Scientist: The target is Peptidase E: MTAQAPTILATCGGLVPGEWSESRYGPLLVEALRLARVPATRRPRVLHVNTAGGDQRSLEGQELEAARIAGADAEHLRFFPHPNAPSLEAAVAGADVVWVSGGSVVNLLAVWRTHGFDSVLRDAWRRGVVLAGGSAGGLCWHTGGVTTSFGPTALAVADGLGLVPGSLAVHYDSDASRRPAYEAAVAGGLLAPGLALDEGTGVVYRDDGDGPVLVDIITERADGRVHRVEPGGSTPLDARLLPGISPTSDS

The starting nanobody, numbered sequentially, is: DVQLVESGGGLVQPGGSLRLSCAASGFTFSDYNMGWFRQAPGKEREFIGALSSNGALAYYAVSEKGRFTISRDNSKNTLYLQMNSLRPEDTAVYYCAADSKAVPFTRAEDYDYWGQGTLVTVSS

Modelled complex:
């Protein structure tokens, strides 16, 4: 059976606070698992890649606990001090979802390109591994976007991976520097037209043979918006509210 | 022959409660996620909530927070929907559905099997 059509989920989300745990998988991360269409006879396998934050071990601990609560199997691919796997291809091939956490998109891209991981991810995506992430981990799939990788004021970068042909802005309702930087970069032609994500929102792209296209707009917050940004202005888009998730009393 | 048969629908006054059942046969019930949908006149089927195959995780549409509870009894091959504080806008045909993926779907087009539905009318 051929894997599903190539899918990317870009979000401003990921882990959320748990009831008894520090963290659990939030609805946007669970949507990545849903998109992978894993058979009920086994657990979803998630490869967490935390390069943008420098492979922080505290986040790995949270991700392992959150995956257990969600009924998923989590593994980690690190690059510091060296790759923790003998084959990057094998590590990614074993996953249903690659989830990339946020941080510095510029540092993430520099490390990935040094190790050829960008090519490994493109091949895995074409074979049906769902590529997903939050913040920098959502932006990295695009041609460019606005980032605080260089300091607290957001700046445009135009050298993203380009799996998705447009640009992306993240943290649009929570970082006041993002909207003016992004609108100016799109209006001035430095960035392609694209999408801007409020906190707790996400966008799904799928390639059914003619290149990736936007197929869904999702949110874990009723007031979360996604904005289409073009040189002539921006337009809010409606988002589908994802269900809440809770353990039952018998879990 | 997979069958899902809903029961327990009927007329109820606003503020009332109703418990729906869905009897399943023709497949290994404990291998399937089970969900509830509803369809009001002139509307598309709307996701209410779902339970994972082992019953450990529940998924609820945010609009139904706190009013509806989904449970399952794998020994009886039965799914339940407890609905409290019913409102006229809850009037719809209620459907149970089953899917065979590890994470329950939220869109009707992705579910494998469907019941015929049971009508719930909330009216004075």
């Amino acid at each position: 059976m051929t894997a599903q059509a190539p899918t990317i989920l870009a979000t401003c989300g990921g882990l959320v606070p748990g009831e008894w745990s520090e963290s659990r998988y939030g609805p946007l991360l669970v949507e990545a698992l849903r998109l992978a269409r894993v058979p009920a006879t086994r657990r979803p396998r998630v490869l967490h890649v935390n390069t943008a934050g420098g492979d922080q071990r505290s986040l790995e601990g949270q991700e392992l606990e959150a995956a257990r609560i969600a009924g998923a199997d989590a593994e980690h691919l690190r690059f510091f001090p060296h790759p923790n796997a003998p084959s990057l291809e094998a590590a990614v091939a074993g996953a249903d979802v690659v989830w990339v956490s946020g941080g510095s998109v510029v540092n993430l891209l520099a490390v990935w390109r040094t190790h050829g991981f960008d090519s490994v991810l493109r091949d895995a995506w074409r074979r049906g591994v769902v590529l997903a992430g939050g913040s920098a981990g959502g932006l990295c799939w695009h041609t460019g976007g606005v980032t605080t990788s260089f300091g607290p004021t957001a700046l445009a970068v135009a050298d993203g991976l380009g799996l998705v042909p447009g640009s992306l802005a993240v943290h649009y309702d929570s970082d006041a520097s993002r909207r003016p930087a992004y609108e100016a970069a799109v209006a001035g032609g430095l960035l392609a037209p694209g999408l801007a994500l409020d906190e707790g929102t996400g966008v799904v792209y799928r390639d059914d043979g003619d290149g990736p296209v936007l197929v869904d707009i999702i949110t874990e917050r009723a007031d979360g918006r996604v904005h289409r940004v073009e040189p002539g202005g921006s337009t809010p888009l409606d988002a589908r509210l994802l269900p809440g998730i809770s353990p039952t009393s018998d879990s | 022959d997979v069958q899902l048969v809903e029961s327990g629908g009927g007329l109820v006054q606003p503020g009332g409660s109703l418990r729906l059942s869905c009897a399943a046969s023709g497949f290994t019930f404990s291998d399937y996620n089970m969900g509830w949908f509803r369809q009001a006149p002139g509307k598309e089927r709307e996701f209410i909530g779902a339970l994972s195959s082992n019953g450990a995780l529940a998924y609820y549409a945010v609009s139904e927070k706190g009013r509806f509870t989904i449970s399952r009894d794998n020994s009886k091959n039965t799914l339940y929907l407890q609905m409290n504080s019913l409102r006229p806008e809850d009037t719809a045909v209620y459907y149970c559905a089953a899917d065979s993926k590890a994470v329950p779907f939220t869109r009707a087009e992705d579910y494998d099997y469907w019941g015929q539905g049971t009508l719930v009318t909330v009216s004075s």

Colleague: All structures and effects on binding here are computed, not measured, and reflect how a structure prediction model judges the interface.

Scientist: What does Y to I at binder position 59 do? This CDR2 tyrosine rests against the target's P243 and I245.

Colleague: It is expected to reduce affinity sharply, and the binder can no longer be placed reliably. Isoleucine probably cannot cover the surface that the flat ring does.

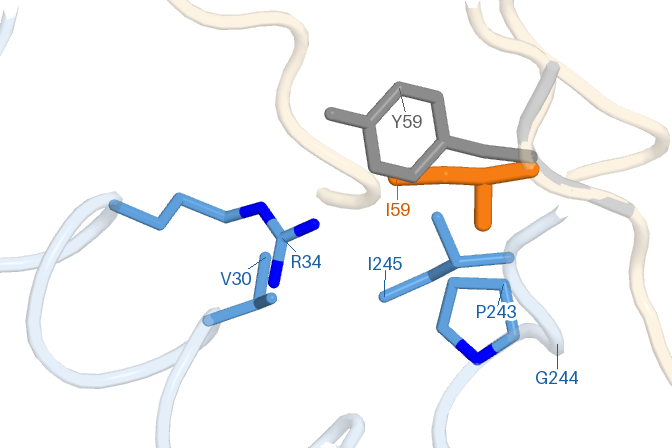
Y (gray) to I (orange) at position 59, overlaid on the starting pose, with target residues including P243 and I245 in blue. Here and below, any dashes link polar atoms that lie close in one sampled model; a bond that most other predictions lack is treated as absent in the text.

Scientist: And A to L at position 102? This CDR3 alanine touches the target's V38 and P44, and shares a backbone hydrogen bond with V38.

Colleague: The predicted effect is strongly negative, with no dependable pose. With the backbones so close, leucine may lack room.

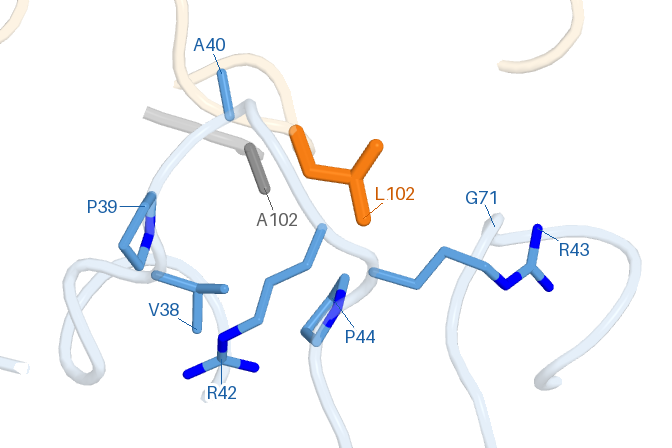
A to L at position 102, with target residues including V38 and P44.

Scientist: The backbone of binder P104 hydrogen-bonds to the target's R34. What about P to V there?

Colleague: That variant is predicted to bind worse. Valine only grazes the target's V30, and the pose shifts. Contacts appear with the target's A40, R43 and I69, but binder G55 and A56 lose their hydrogen bonds to its T248. Proline's rigidity may help hold the binder's orientation.

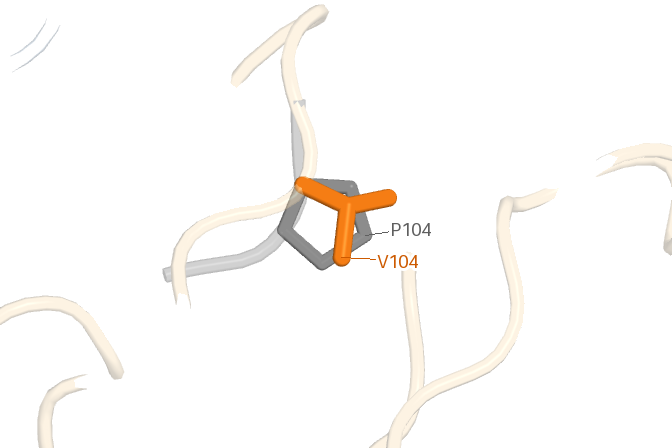
P to V at position 104, with the earlier binder overlaid on the new pose.

Scientist: How about V to L at position 103, where valine lies against the target's helical L33 and R34?

Colleague: It is predicted to diminish binding greatly, and the pose becomes uncertain. Both residues are hydrophobic, so the trouble is probably leucine's length or shape.

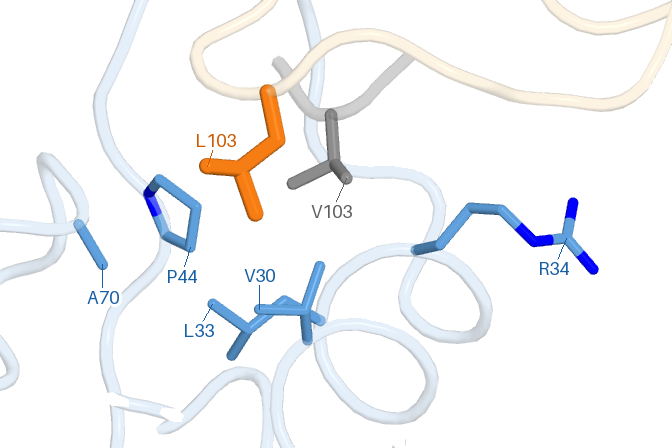
V to L at position 103, with target residues including L33 and R34.

Scientist: Binder K101 leans on the target's R37. What happens with K to L?

Colleague: The predicted effect is negative. Leucine still touches R37, so the contacts don't explain the drop.

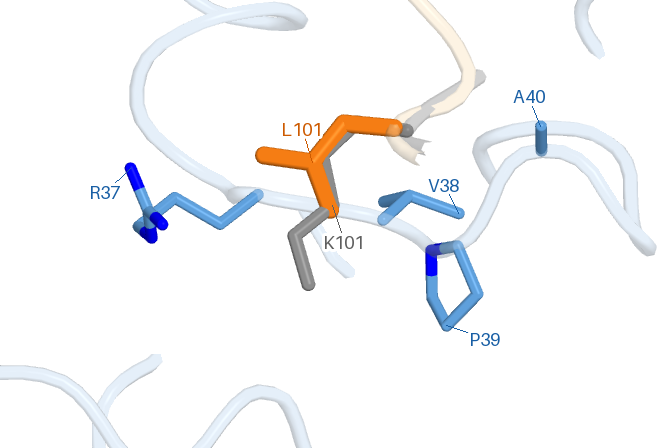
K to L at position 101, with target residues R37 through A40.

Scientist: And K to Y at position 101, beside that same arginine?

Colleague: Predicted binding is about unchanged. Tyrosine keeps the R37 contact, apparently with no advantage over lysine. The starting design remains the template, the best so far and the base for each substitution.

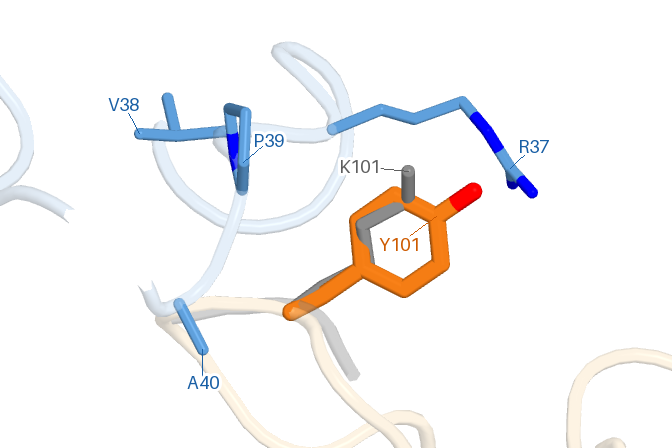
K to Y at position 101, with target residues R37 through A40.

Scientist: In CDR2, what about G to T at position 55? The glycine backbone hydrogen-bonds to the target's T248.

Colleague: This is expected to enhance affinity, and it becomes the template. Threonine only brushes the target's A70 and G71, but binder N54 gains a hydrogen bond to the target's A40 backbone, and binder L57 reaches the target's I245. The benefit may come from how the loop settles.

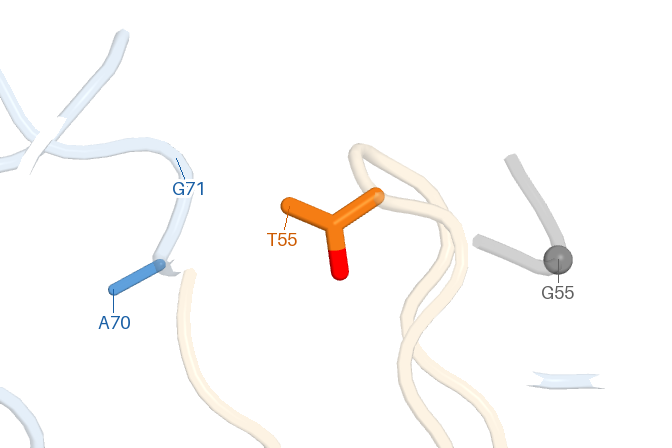
G to T at position 55, with the earlier binder overlaid on the new pose beside target A70 and G71.

Scientist: What about F to G at position 105? That CDR3 phenylalanine sits against the target's R34 and R37.

Colleague: The variant is predicted to bind better, so G105 joins T55 in the template. Glycine hardly meets R34, which binder T106 now contacts. The new N54 hydrogen bond goes, as does a salt bridge from binder D110 to R37. The contacts don't readily explain the gain, though losing the ring may relieve crowding.

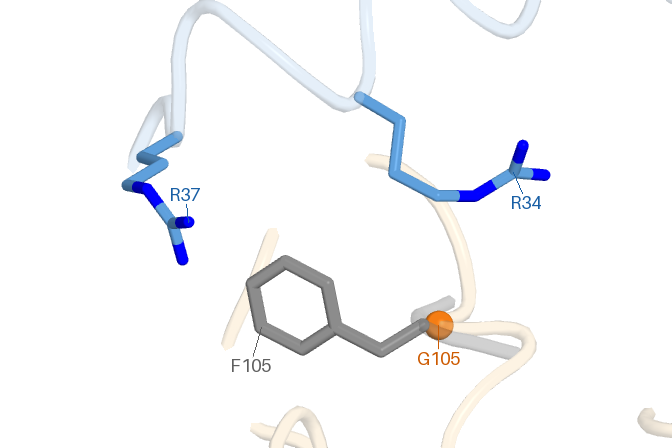
F to G at position 105, with target R34 and R37.

Scientist: What does A to K at position 102 do, where alanine meets the target's V38 and P44?

Colleague: Expected affinity falls steeply. Lysine keeps those contacts and the backbone bond, and also reaches the target's A40 and R42. Its bulk, or its charge near arginine, may outweigh the additions.

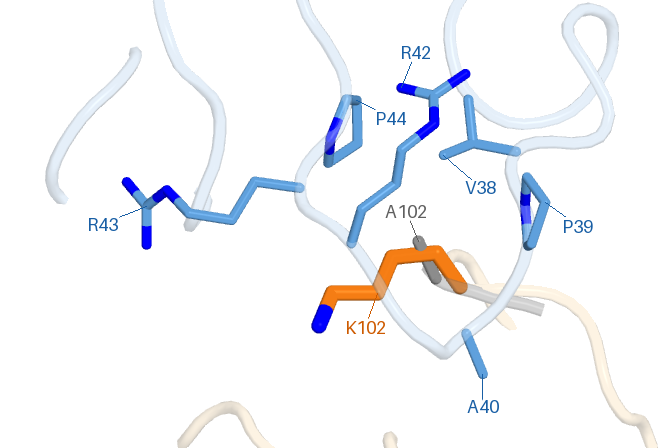
A to K at position 102, with target residues including V38, A40, R42 and P44.

Scientist: Binder A58, in CDR2, pairs backbone to backbone with the target's S246. And A to T there?

Colleague: The predicted effect is neutral, so the template keeps alanine. The pairing holds, binder T58 and L57 add hydrogen bonds to the target's T248, and binder Y60 settles against its G244 and I245. The new bonds may merely replace bonds to water.

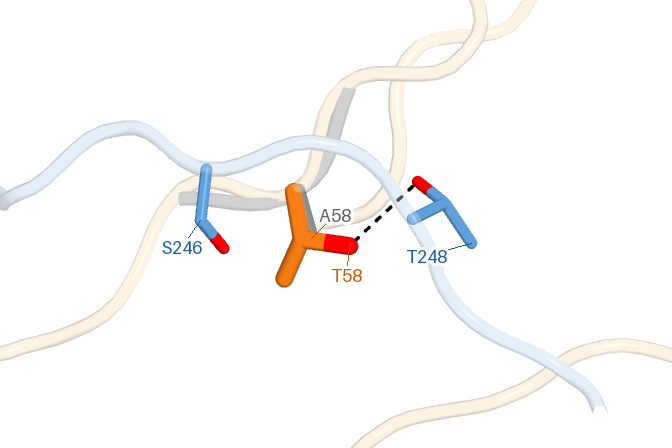
A to T at position 58, with target S246 and T248.

Scientist: How about A to D at position 102, again beside the target's V38 and P44?

Colleague: It is predicted to bind far worse, although both contacts and the backbone bond persist. Hydrophobic, positive and negative replacements all fare badly, which suggests that size is the limit.

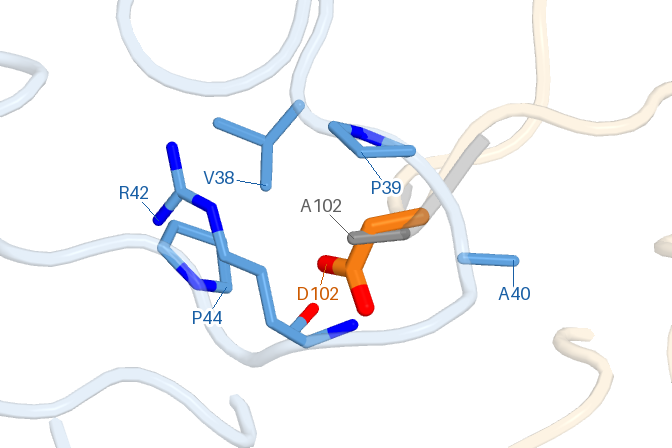
A to D at position 102, with target residues including V38, R42 and P44.

Scientist: And N to A at position 33? This CDR1 asparagine has no consistent contact with the target.

Colleague: The substitution is predicted to boost binding and enters the template. Alanine only skims the target's A40, but binder S53 now lies against A40 and hydrogen-bonds to its backbone. Binder D31 meets the target's T41, while binder T106 leaves the target's R34. A smaller side chain may let neighboring residues approach this target loop.

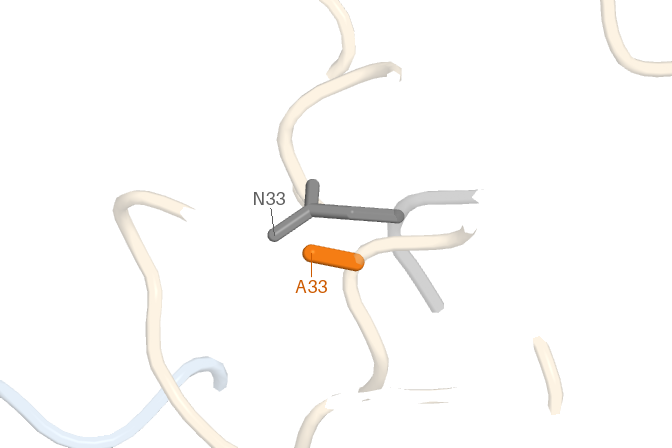
N to A at binder position 33.

Scientist: In this template, K101 touches the target's R37, bringing like charges together. What about K to E?

Colleague: Expected affinity stays about level, and lysine is retained. Glutamate keeps the contact and forms a salt bridge with R37, and binder R107 is no longer near the target's like-charged R240. However, binder F47 loses contact with the target's P243, and binder P104 loses its bond to the target's R34. These changes may cancel out.

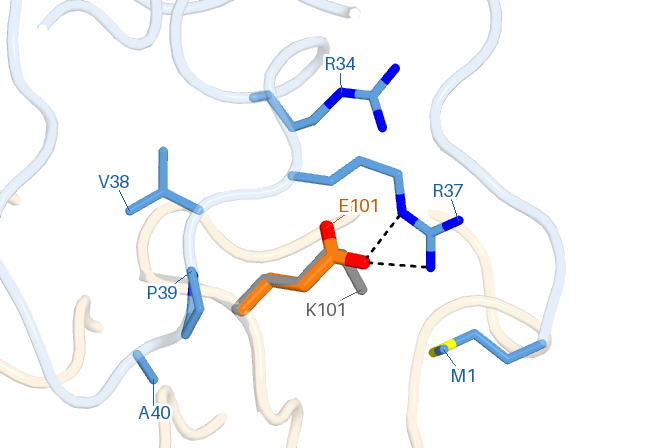
K to E at position 101, with target residues including R34 and R37.

Scientist: What of P to A at position 104, whose backbone bonds to the target's R34?

Colleague: It is expected to reduce affinity. That bond survives and binder T106 regains R34, but CDR2 loses S53's packing against the target's A40, along with hydrogen bonds from N54 and T55 to the target's G71 and T248. As with valine, removing proline seems to disturb the neighboring loop.

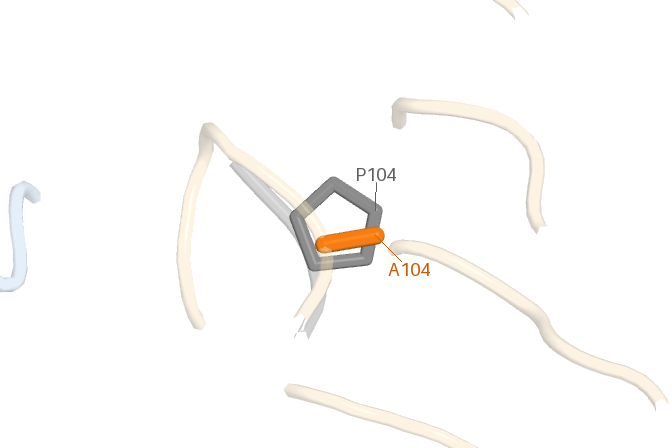
P to A at binder position 104.

Scientist: And S to I at position 53? The serine touches the target's A40 and hydrogen-bonds to its backbone.

Colleague: The predicted effect is negative. Isoleucine still touches A40 but has no hydroxyl for the bond. Binder N54 also loses its bond to the target's G71, and binder A56 its contact with the target's A70. A small polar residue probably fits better.

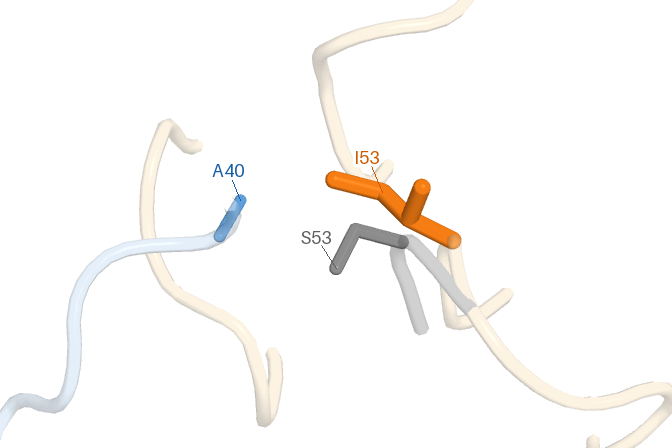
S to I at position 53, with target A40.

Scientist: Which design comes out best overall?

Colleague: The one with N to A at position 33, G to T at 55 and F to G at 105. It is predicted to bind far better than the start, with a confidently modelled interface: DVQLVESGGGLVQPGGSLRLSCAASGFTFSDYAMGWFRQAPGKEREFIGALSSNTALAYYAVSEKGRFTISRDNSKNTLYLQMNSLRPEDTAVYYCAADSKAVPGTRAEDYDYWGQGTLVTVSS

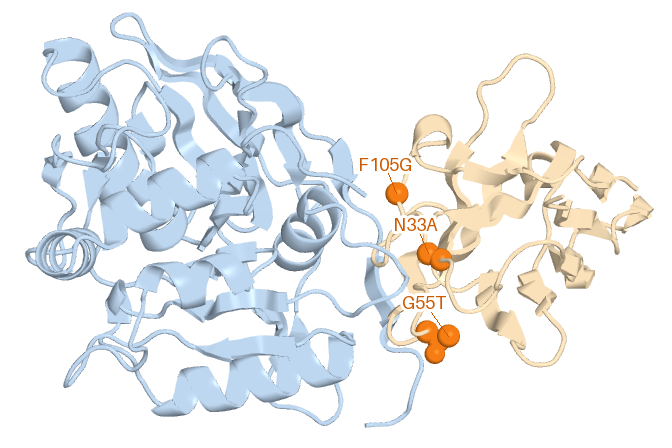
The final complex, with the target pale blue, the binder pale orange and the side chains changed from the start as orange spheres.

Scientist: So what does this target want from a binder?

Colleague: The predictions favor backbone pairing along two stretches: binder A56, A58 and Y60 with the target's T248, S246 and G244, and binder S100 and A102 with its A40 and V38. Around these, they favor binder tyrosine at 59 against hydrophobic surface, compact valine at 103 against the helix, small alanine at 102, rigid proline at 104 and serine's hydroxyl at 53. Alanine at 33, threonine at 55 and glycine at 105 seem to help mostly indirectly.

They disfavor enlarging binder positions 102 or 103, replacing P104, or placing isoleucine at 53 or 59. Position 101 tolerates lysine, glutamate or tyrosine, all polar at the tip, better than leucine. Extra hydrogen bonds or a salt bridge do not necessarily improve predicted binding.